A binder at this site had to match a helical surface rich in acidic side chains, interrupted by a lysine and some nonpolar residues, as well as the exposed backbone of neighbouring loops. The target was an HTH gntR-type domain-containing protein from Sporosarcina, and the binder was an antibody Fv. All structures and outcomes here were predicted rather than measured.

Target sequence: MFIEIDMDSEVPIYIQLMNGLIEAIANGTLQTGNTLPSVRALASDLGINMHTVNKTYRELEKKGLVQIIPKSGTIVQQRTVDEAKLQQFTHLIRPMMAELLANGLTEEQVHQLSSDIMISIKEGDQ

Starting design: VH: EVQLQESGAELVRPGTSVKMSCKAAGYTFTNKRLGWVKQRPGHGLEWIGDIRPGNGQTNYNEKFKGKATLTADTSSSTAYMQLSSLTSEDSALYYCARRRFTDGKLKAYWGQGTLVTVSA VL: DIVMTQSPASLSASVGETVTITCRASENIGYDLTWYQQKQGKSPQLLVYNARRLAEGVPSRFSGSGSGTQFSLKINSLQPEDFGSYYCQHDDLQGSTFGTGTKLEIK

Predicted starting complex, target first:
């Protein structure tokens, strides 16, 4: 698994790693039931602190994307989206959608942008 | 640049199996799904399935479950498809293919196709 | 399972004409629709992705449109090199489906 970390970015390393892993799950590189690398192995491969990787895995578990199982590792979860989760995503997305419209994008342009983003995630490199 | 080189034509008998290959170059083979597509003469394109070589995960068109088996050898950057219990319906051209999004553009890469002829 | 149905199955046209090929999805697929061109004896080549985006090197006489369940590929001012077969495709992370195909022949 290859994830690019920019040590010069203003974005914290654990967020960069988390976003890379989320995209790997979204595009099917990591599938339900797959085990993520151990915290030690991934930290060594990326040249980053084990605490950073551990924090990332805990955040992914909070999001319901993985389950940390003692002695068995961190496993990609089968995802379900109920009404509460959907409402949570709606709340996060609403300000960005409003900003797009405020900048003069039409509804059609917003839909096309969303589609372009989704294909870049599905077919892009991590 | 991505290149996909498929194995040569096969002439095989009904009831047997055939295994064809797709050798990949120009990208990180282990990280990317690679698809297989069937095209019979006079018929359109038919998706068979895909594989992610790094972890061996596969998706199959339900029609081809039990017919096609997808595997990969990461050390040689080569994907394989085995077709079992061959019939005349399996006579076709078989492609490997993938898509890649970089620099704001989607590109598609196809092998040249492997012709399989099932003949008594 | 998503079924992709193309219309017409075959089409005869003259150089210089404008033609339209349609693709219908059995359920809403948003903008996630790709068009391929296949000339006889060649591998398929990408024409349009995301319903409306031209692939690199594709002439501007090609255009894609539509969303949801109804999509079109339009070819303005048909050229001799445009004759061949056309396929739409929807690609889901768990599977893919090609349309039934449209053969475009010289009249």

Binder residues are marked HC (heavy chain) or LC (light chain), and unmarked residues belong to the target. Numbering runs sequentially along each chain and follows no antibody scheme. Each design was compared with its parent, the best design up to that point.

## Design 1: LC position 32

Glutamate in place of LC Asp32, in CDR-L1, left computed binding about level. Both acids formed a salt bridge with the target's Lys122, and the longer glutamate also lay against it. The charge pair apparently tolerated either length. The parent kept its aspartate.

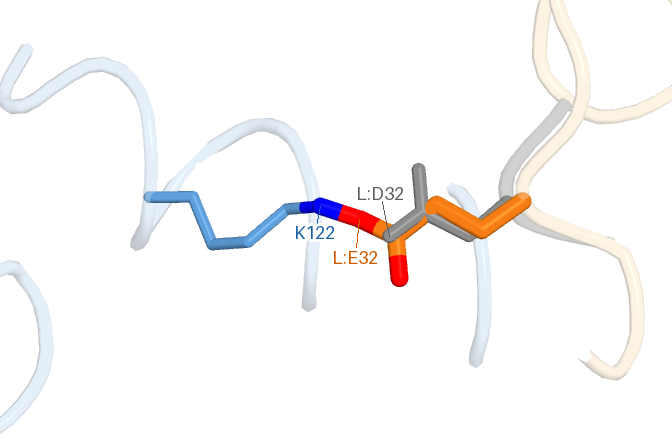
Glutamate (orange) in place of LC Asp32 (gray), with the target's Lys122 in blue. These views use one predicted model apiece and draw its polar contacts as dashes; some don't hold up in repeat predictions, and the text doesn't count them.

## Design 2: HC position 54

With tryptophan in place of HC Gly54, the modelled interface improved. This CDR-H2 glycine had made no consistent contact with the target, whereas tryptophan rested against Thr29. Its broad ring probably covered loop surface that glycine could not reach. LC Arg53 also gained packing against Asp116. This design became the parent.

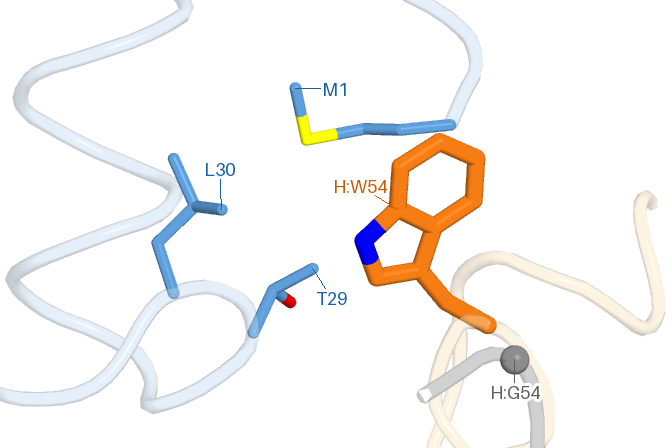
Tryptophan in place of HC Gly54, with target Met1, Thr29 and Leu30.

## Design 3: HC position 101

Leucine in place of HC Phe101, in CDR-H3, was predicted to be harmless but no help. Phenylalanine had covered Ile119, Ser120 and Glu123 and shared a main-chain hydrogen bond with Glu123. Leucine instead touched Asp116 and bonded to Asp125 through its own backbone. Elsewhere, HC Arg33 gained a main-chain bond to Glu123, while HC Arg100 lost its salt bridge to Asp125. Gains and losses may have cancelled, and phenylalanine stayed.

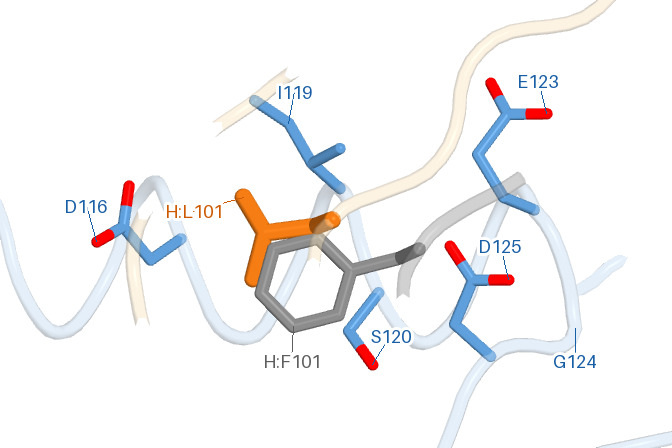
Leucine in place of HC Phe101, with target Asp116, Ile119, Ser120, Glu123 and Asp125.

## Design 4: HC position 100 and LC position 93

A design with lysine in place of HC Arg100 and phenylalanine in place of LC Leu93 scored above the parent. In CDR-H3, arginine's packing and salt bridge with Asp125 gave way to a glancing contact, and HC Phe101 and HC Leu106 lost contact with Glu123. In CDR-L3, phenylalanine kept leucine's contacts with Asn27 and Lys122 and added Ala26 and Ile121. Wider nonpolar packing plausibly outweighed the losses, but neither mutation was tested alone. Both were carried forward.

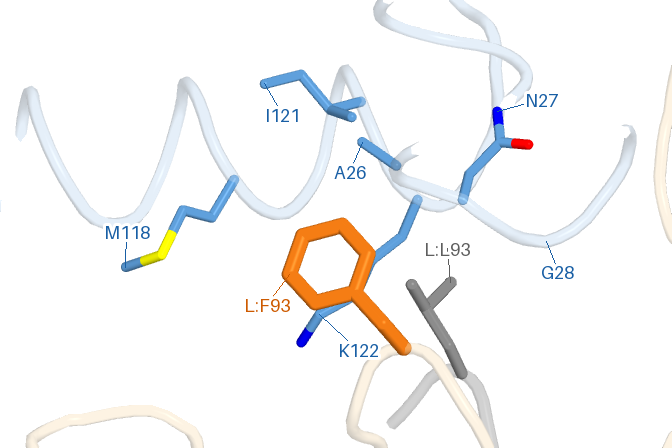
Phenylalanine in place of LC Leu93, with target Ala26, Asn27, Met118, Ile121 and Lys122.

## Design 5: HC position 55

Threonine in place of HC Asn55 was predicted to be helpful. At this CDR-H2 position, both residues hydrogen-bonded to the backbone of Thr29, but threonine also packed against that residue. Its branched side chain probably added close contact without sacrificing the polar bond. Nearby, HC Arg52 gained a hydrogen bond to the Lys122 backbone. The mutation was kept.

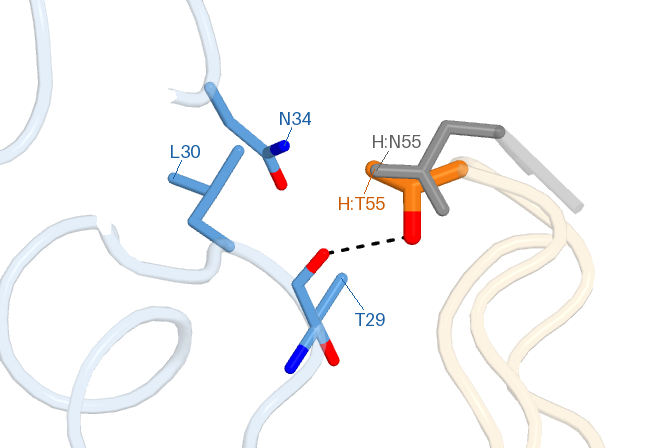
Threonine in place of HC Asn55, with target Thr29, Leu30 and Asn34.

## Design 6: HC position 57

With asparagine in place of HC Gln57, also in CDR-H2, computed binding went up. The shorter amide still packed against Gln31 and bonded to Asn34, but exchanged a hydrogen bond to Gln31 for one to the Thr29 backbone. Main-chain atoms may have offered a steadier partner than a flexible side chain. Although HC Trp54 lost contact with Thr29 and Leu30, this design became the parent.

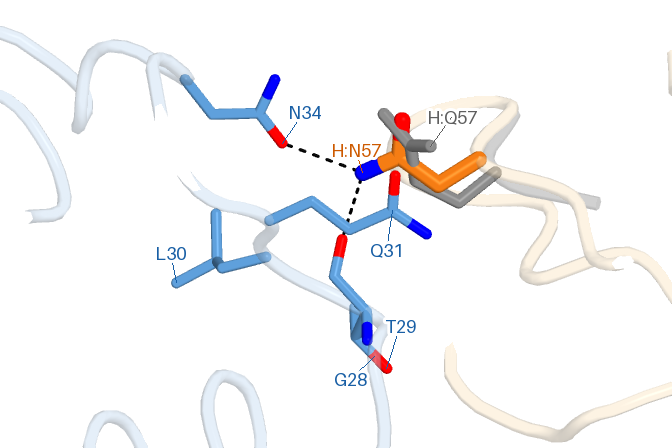
Asparagine in place of HC Gln57, with target Thr29, Gln31 and Asn34.

## Design 7: LC position 53

Histidine in place of LC Arg53, in CDR-L2, scored about level with the parent. Arginine's salt bridge to Asp116 was replaced by a hydrogen bond and packing with Gln112. Hydrogen bonds from LC Tyr31 to Glu108 and from LC Asn50 to Gln112 disappeared. The salt bridge thus seemed replaceable, but the mutation was not adopted.

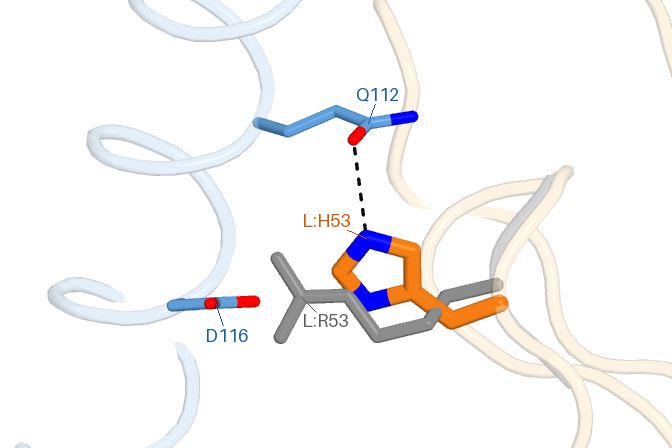
Histidine in place of LC Arg53, with target Gln112 and Asp116.

## Design 8: HC position 52

With asparagine in place of HC Arg52, the modelled interface deteriorated sharply. This CDR-H2 arginine had hydrogen-bonded to the backbones of Asn27 and Lys122 while lying against Asn27 and Thr29. Asparagine reached only Thr29, through a hydrogen bond and packing, and HC Trp54 lost contact with Pro37. Arginine's length and multiple donors probably let it tie together target segments far apart in sequence. It was retained.

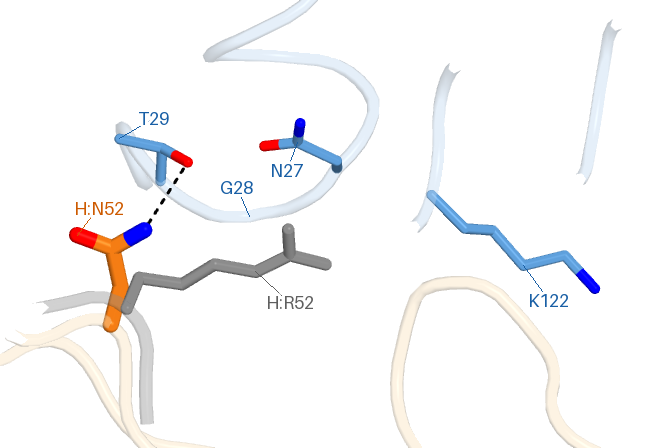
Asparagine in place of HC Arg52, with target Asn27, Gly28, Thr29 and Lys122.

## Design 9: HC position 33

Tyrosine in place of HC Arg33, in CDR-H1, gave a far poorer predicted binder. Arginine had formed a salt bridge with Glu123. Tyrosine hydrogen-bonded to that glutamate and packed against it, while HC Leu106 lost contact with Ile119. A neutral donor apparently could not substitute for a positive charge beside this acid, and the parent stood.

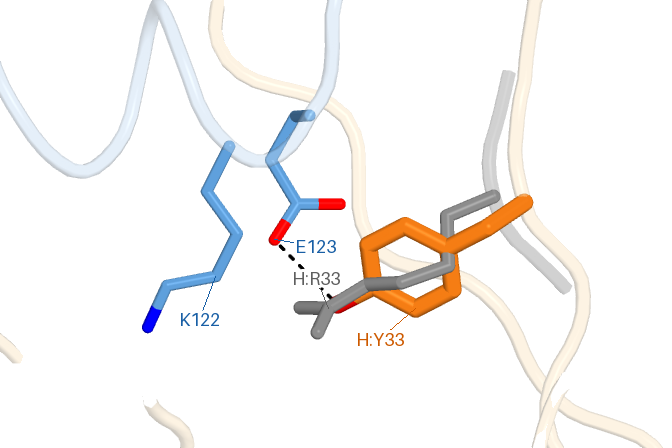
Tyrosine in place of HC Arg33, with target Lys122 and Glu123.

## Design 10: LC position 50

Tyrosine in place of LC Asn50 was predicted to be harmful. The CDR-L2 asparagine had touched Ser115, hydrogen-bonded to Asp116 and bonded through its backbone to Gln112. Tyrosine kept only the Ser115 contact. Some contacts formed elsewhere, but HC Arg52 lost its packing against Asn27 and its bond to Lys122, suggesting that the bulky ring shifted the fit across both chains. The mutation was dropped.

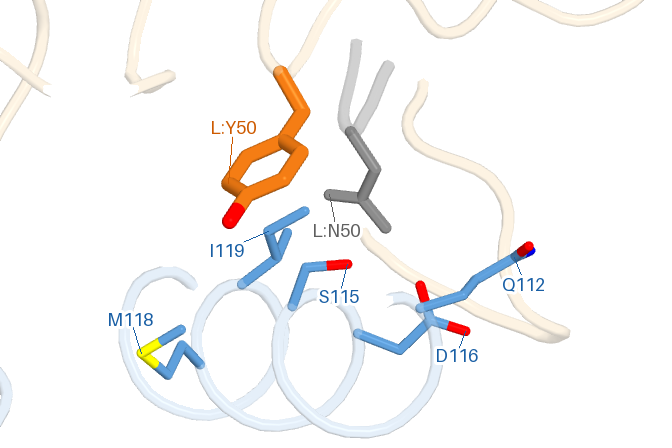
Tyrosine in place of LC Asn50, with target Gln112, Ser115, Asp116 and Ile119.

## Design 11: LC positions 32 and 93

With serine in place of LC Asp32 and leucine in place of LC Phe93, computed binding went down. Serine only grazed Lys122, where aspartate had made a salt bridge. Leucine kept Ala26, Asn27 and Lys122 but lost the ring's contacts with Met118 and Ile121. HC Arg52 also lost its bond to Lys122. Lost charge pairing, reduced nonpolar packing or both could have been responsible. Neither mutation was kept.

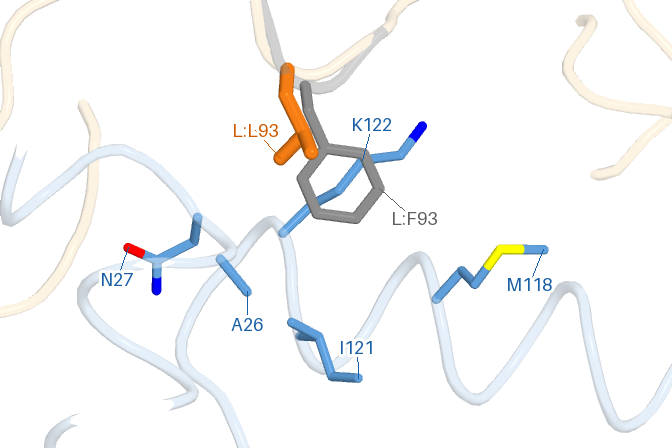
Leucine in place of LC Phe93, with target Ala26, Asn27, Met118, Ile121 and Lys122.

## Design 12: HC position 52

Leucine in place of HC Arg52 scored below the parent. It lay against Gly28 and Thr29 but could not supply arginine's hydrogen bonds to the Asn27 and Lys122 backbones. HC Arg33 picked up a bond to the Asn27 backbone and lost its salt bridge with Glu123. As with asparagine, losing the link between target segments was the likely cost, though the contacts did not explain why leucine suffered less. Arginine stayed.

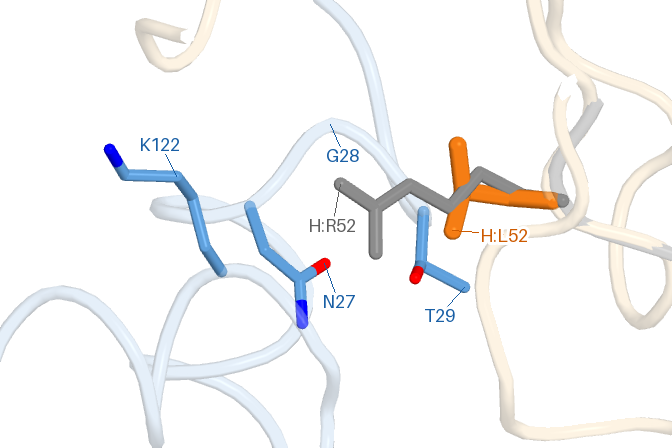
Leucine in place of HC Arg52, with target Asn27, Gly28, Thr29 and Lys122.

## Design 13: LC position 91

Glycine in place of LC Asp91, in CDR-L3, made a poorer predicted binder. It removed a negative charge close to Glu123 and preserved the hydrogen bond from its own backbone to Lys122, so the local contacts did not explain the result. Glycine may have loosened the loop, since LC Phe93 lost contact with Met118. The aspartate was retained.

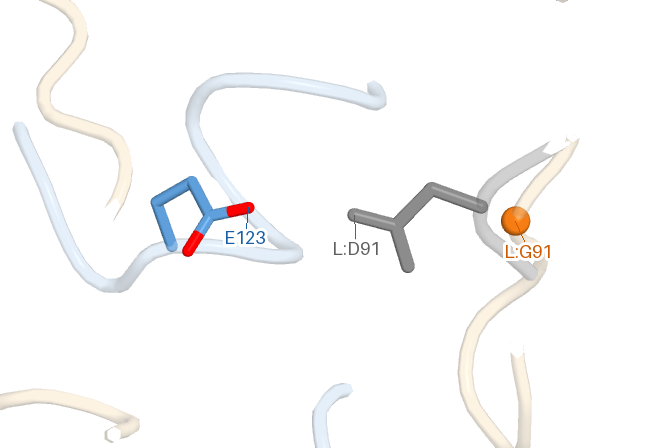
Glycine in place of LC Asp91, with target Glu123.

## Design 14: HC position 32 and LC position 53

Arginine in place of HC Lys32, together with lysine in place of LC Arg53, left computed binding essentially unchanged. In CDR-H1, arginine kept the contacts with Gly124 and the salt bridge to Asp125, adding packing against the latter. In CDR-L2, lysine preserved the salt bridge to Asp116. Conserving both charges probably explained the tolerance. Neither mutation was carried forward.

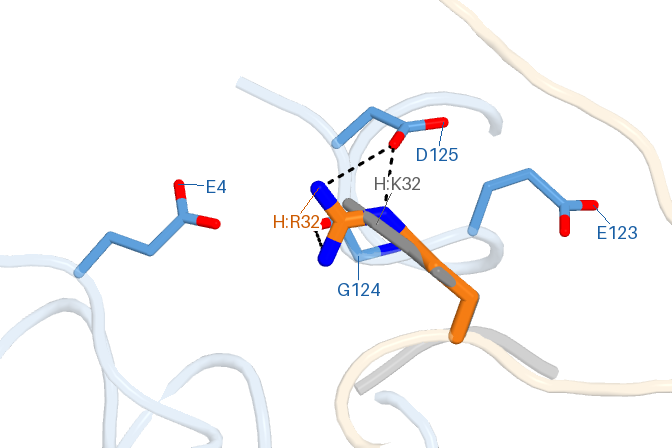
Arginine in place of HC Lys32, with target Glu4, Glu123, Gly124 and Asp125.

## What the predictions favored

Design 6 was the best overall and a far better predicted binder than the start. It carried HC Trp54, HC Thr55, HC Asn57, HC Lys100 and LC Phe93.

Final design: VH: EVQLQESGAELVRPGTSVKMSCKAAGYTFTNKRLGWVKQRPGHGLEWIGDIRPWTGNTNYNEKFKGKATLTADTSSSTAYMQLSSLTSEDSALYYCARRKFTDGKLKAYWGQGTLVTVSA VL: DIVMTQSPASLSASVGETVTITCRASENIGYDLTWYQQKQGKSPQLLVYNARRLAEGVPSRFSGSGSGTQFSLKINSLQPEDFGSYYCQHDDFQGSTFGTGTKLEIK

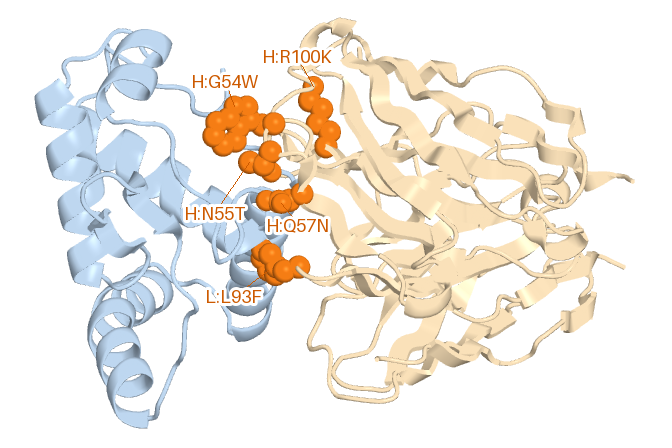
The final complex, with the target pale blue, the binder pale orange and the mutated side chains as orange spheres.

The predictions most strongly favored HC Arg33, to pair with Glu123, and HC Arg52, to span the Asn27 and Lys122 backbones. Along the loop around Thr29, they preferred the short polar side chains of HC Thr55 and HC Asn57. They also favored a large ring at HC position 54, which ended against Phe2 and Pro37. An aromatic residue at LC position 93, reaching Met118 and Ile121, and an acid at LC position 32, facing Lys122, looked useful, though the evidence for their benefit came from paired mutations.

There was more latitude at HC position 101 and LC position 53, and either basic residue appeared to serve at HC position 32. The modelling argued against the neutral replacements tried for HC Arg33 and HC Arg52, a bulky ring in place of LC Asn50, and glycine in place of LC Asp91, even though that removed an apparent charge conflict.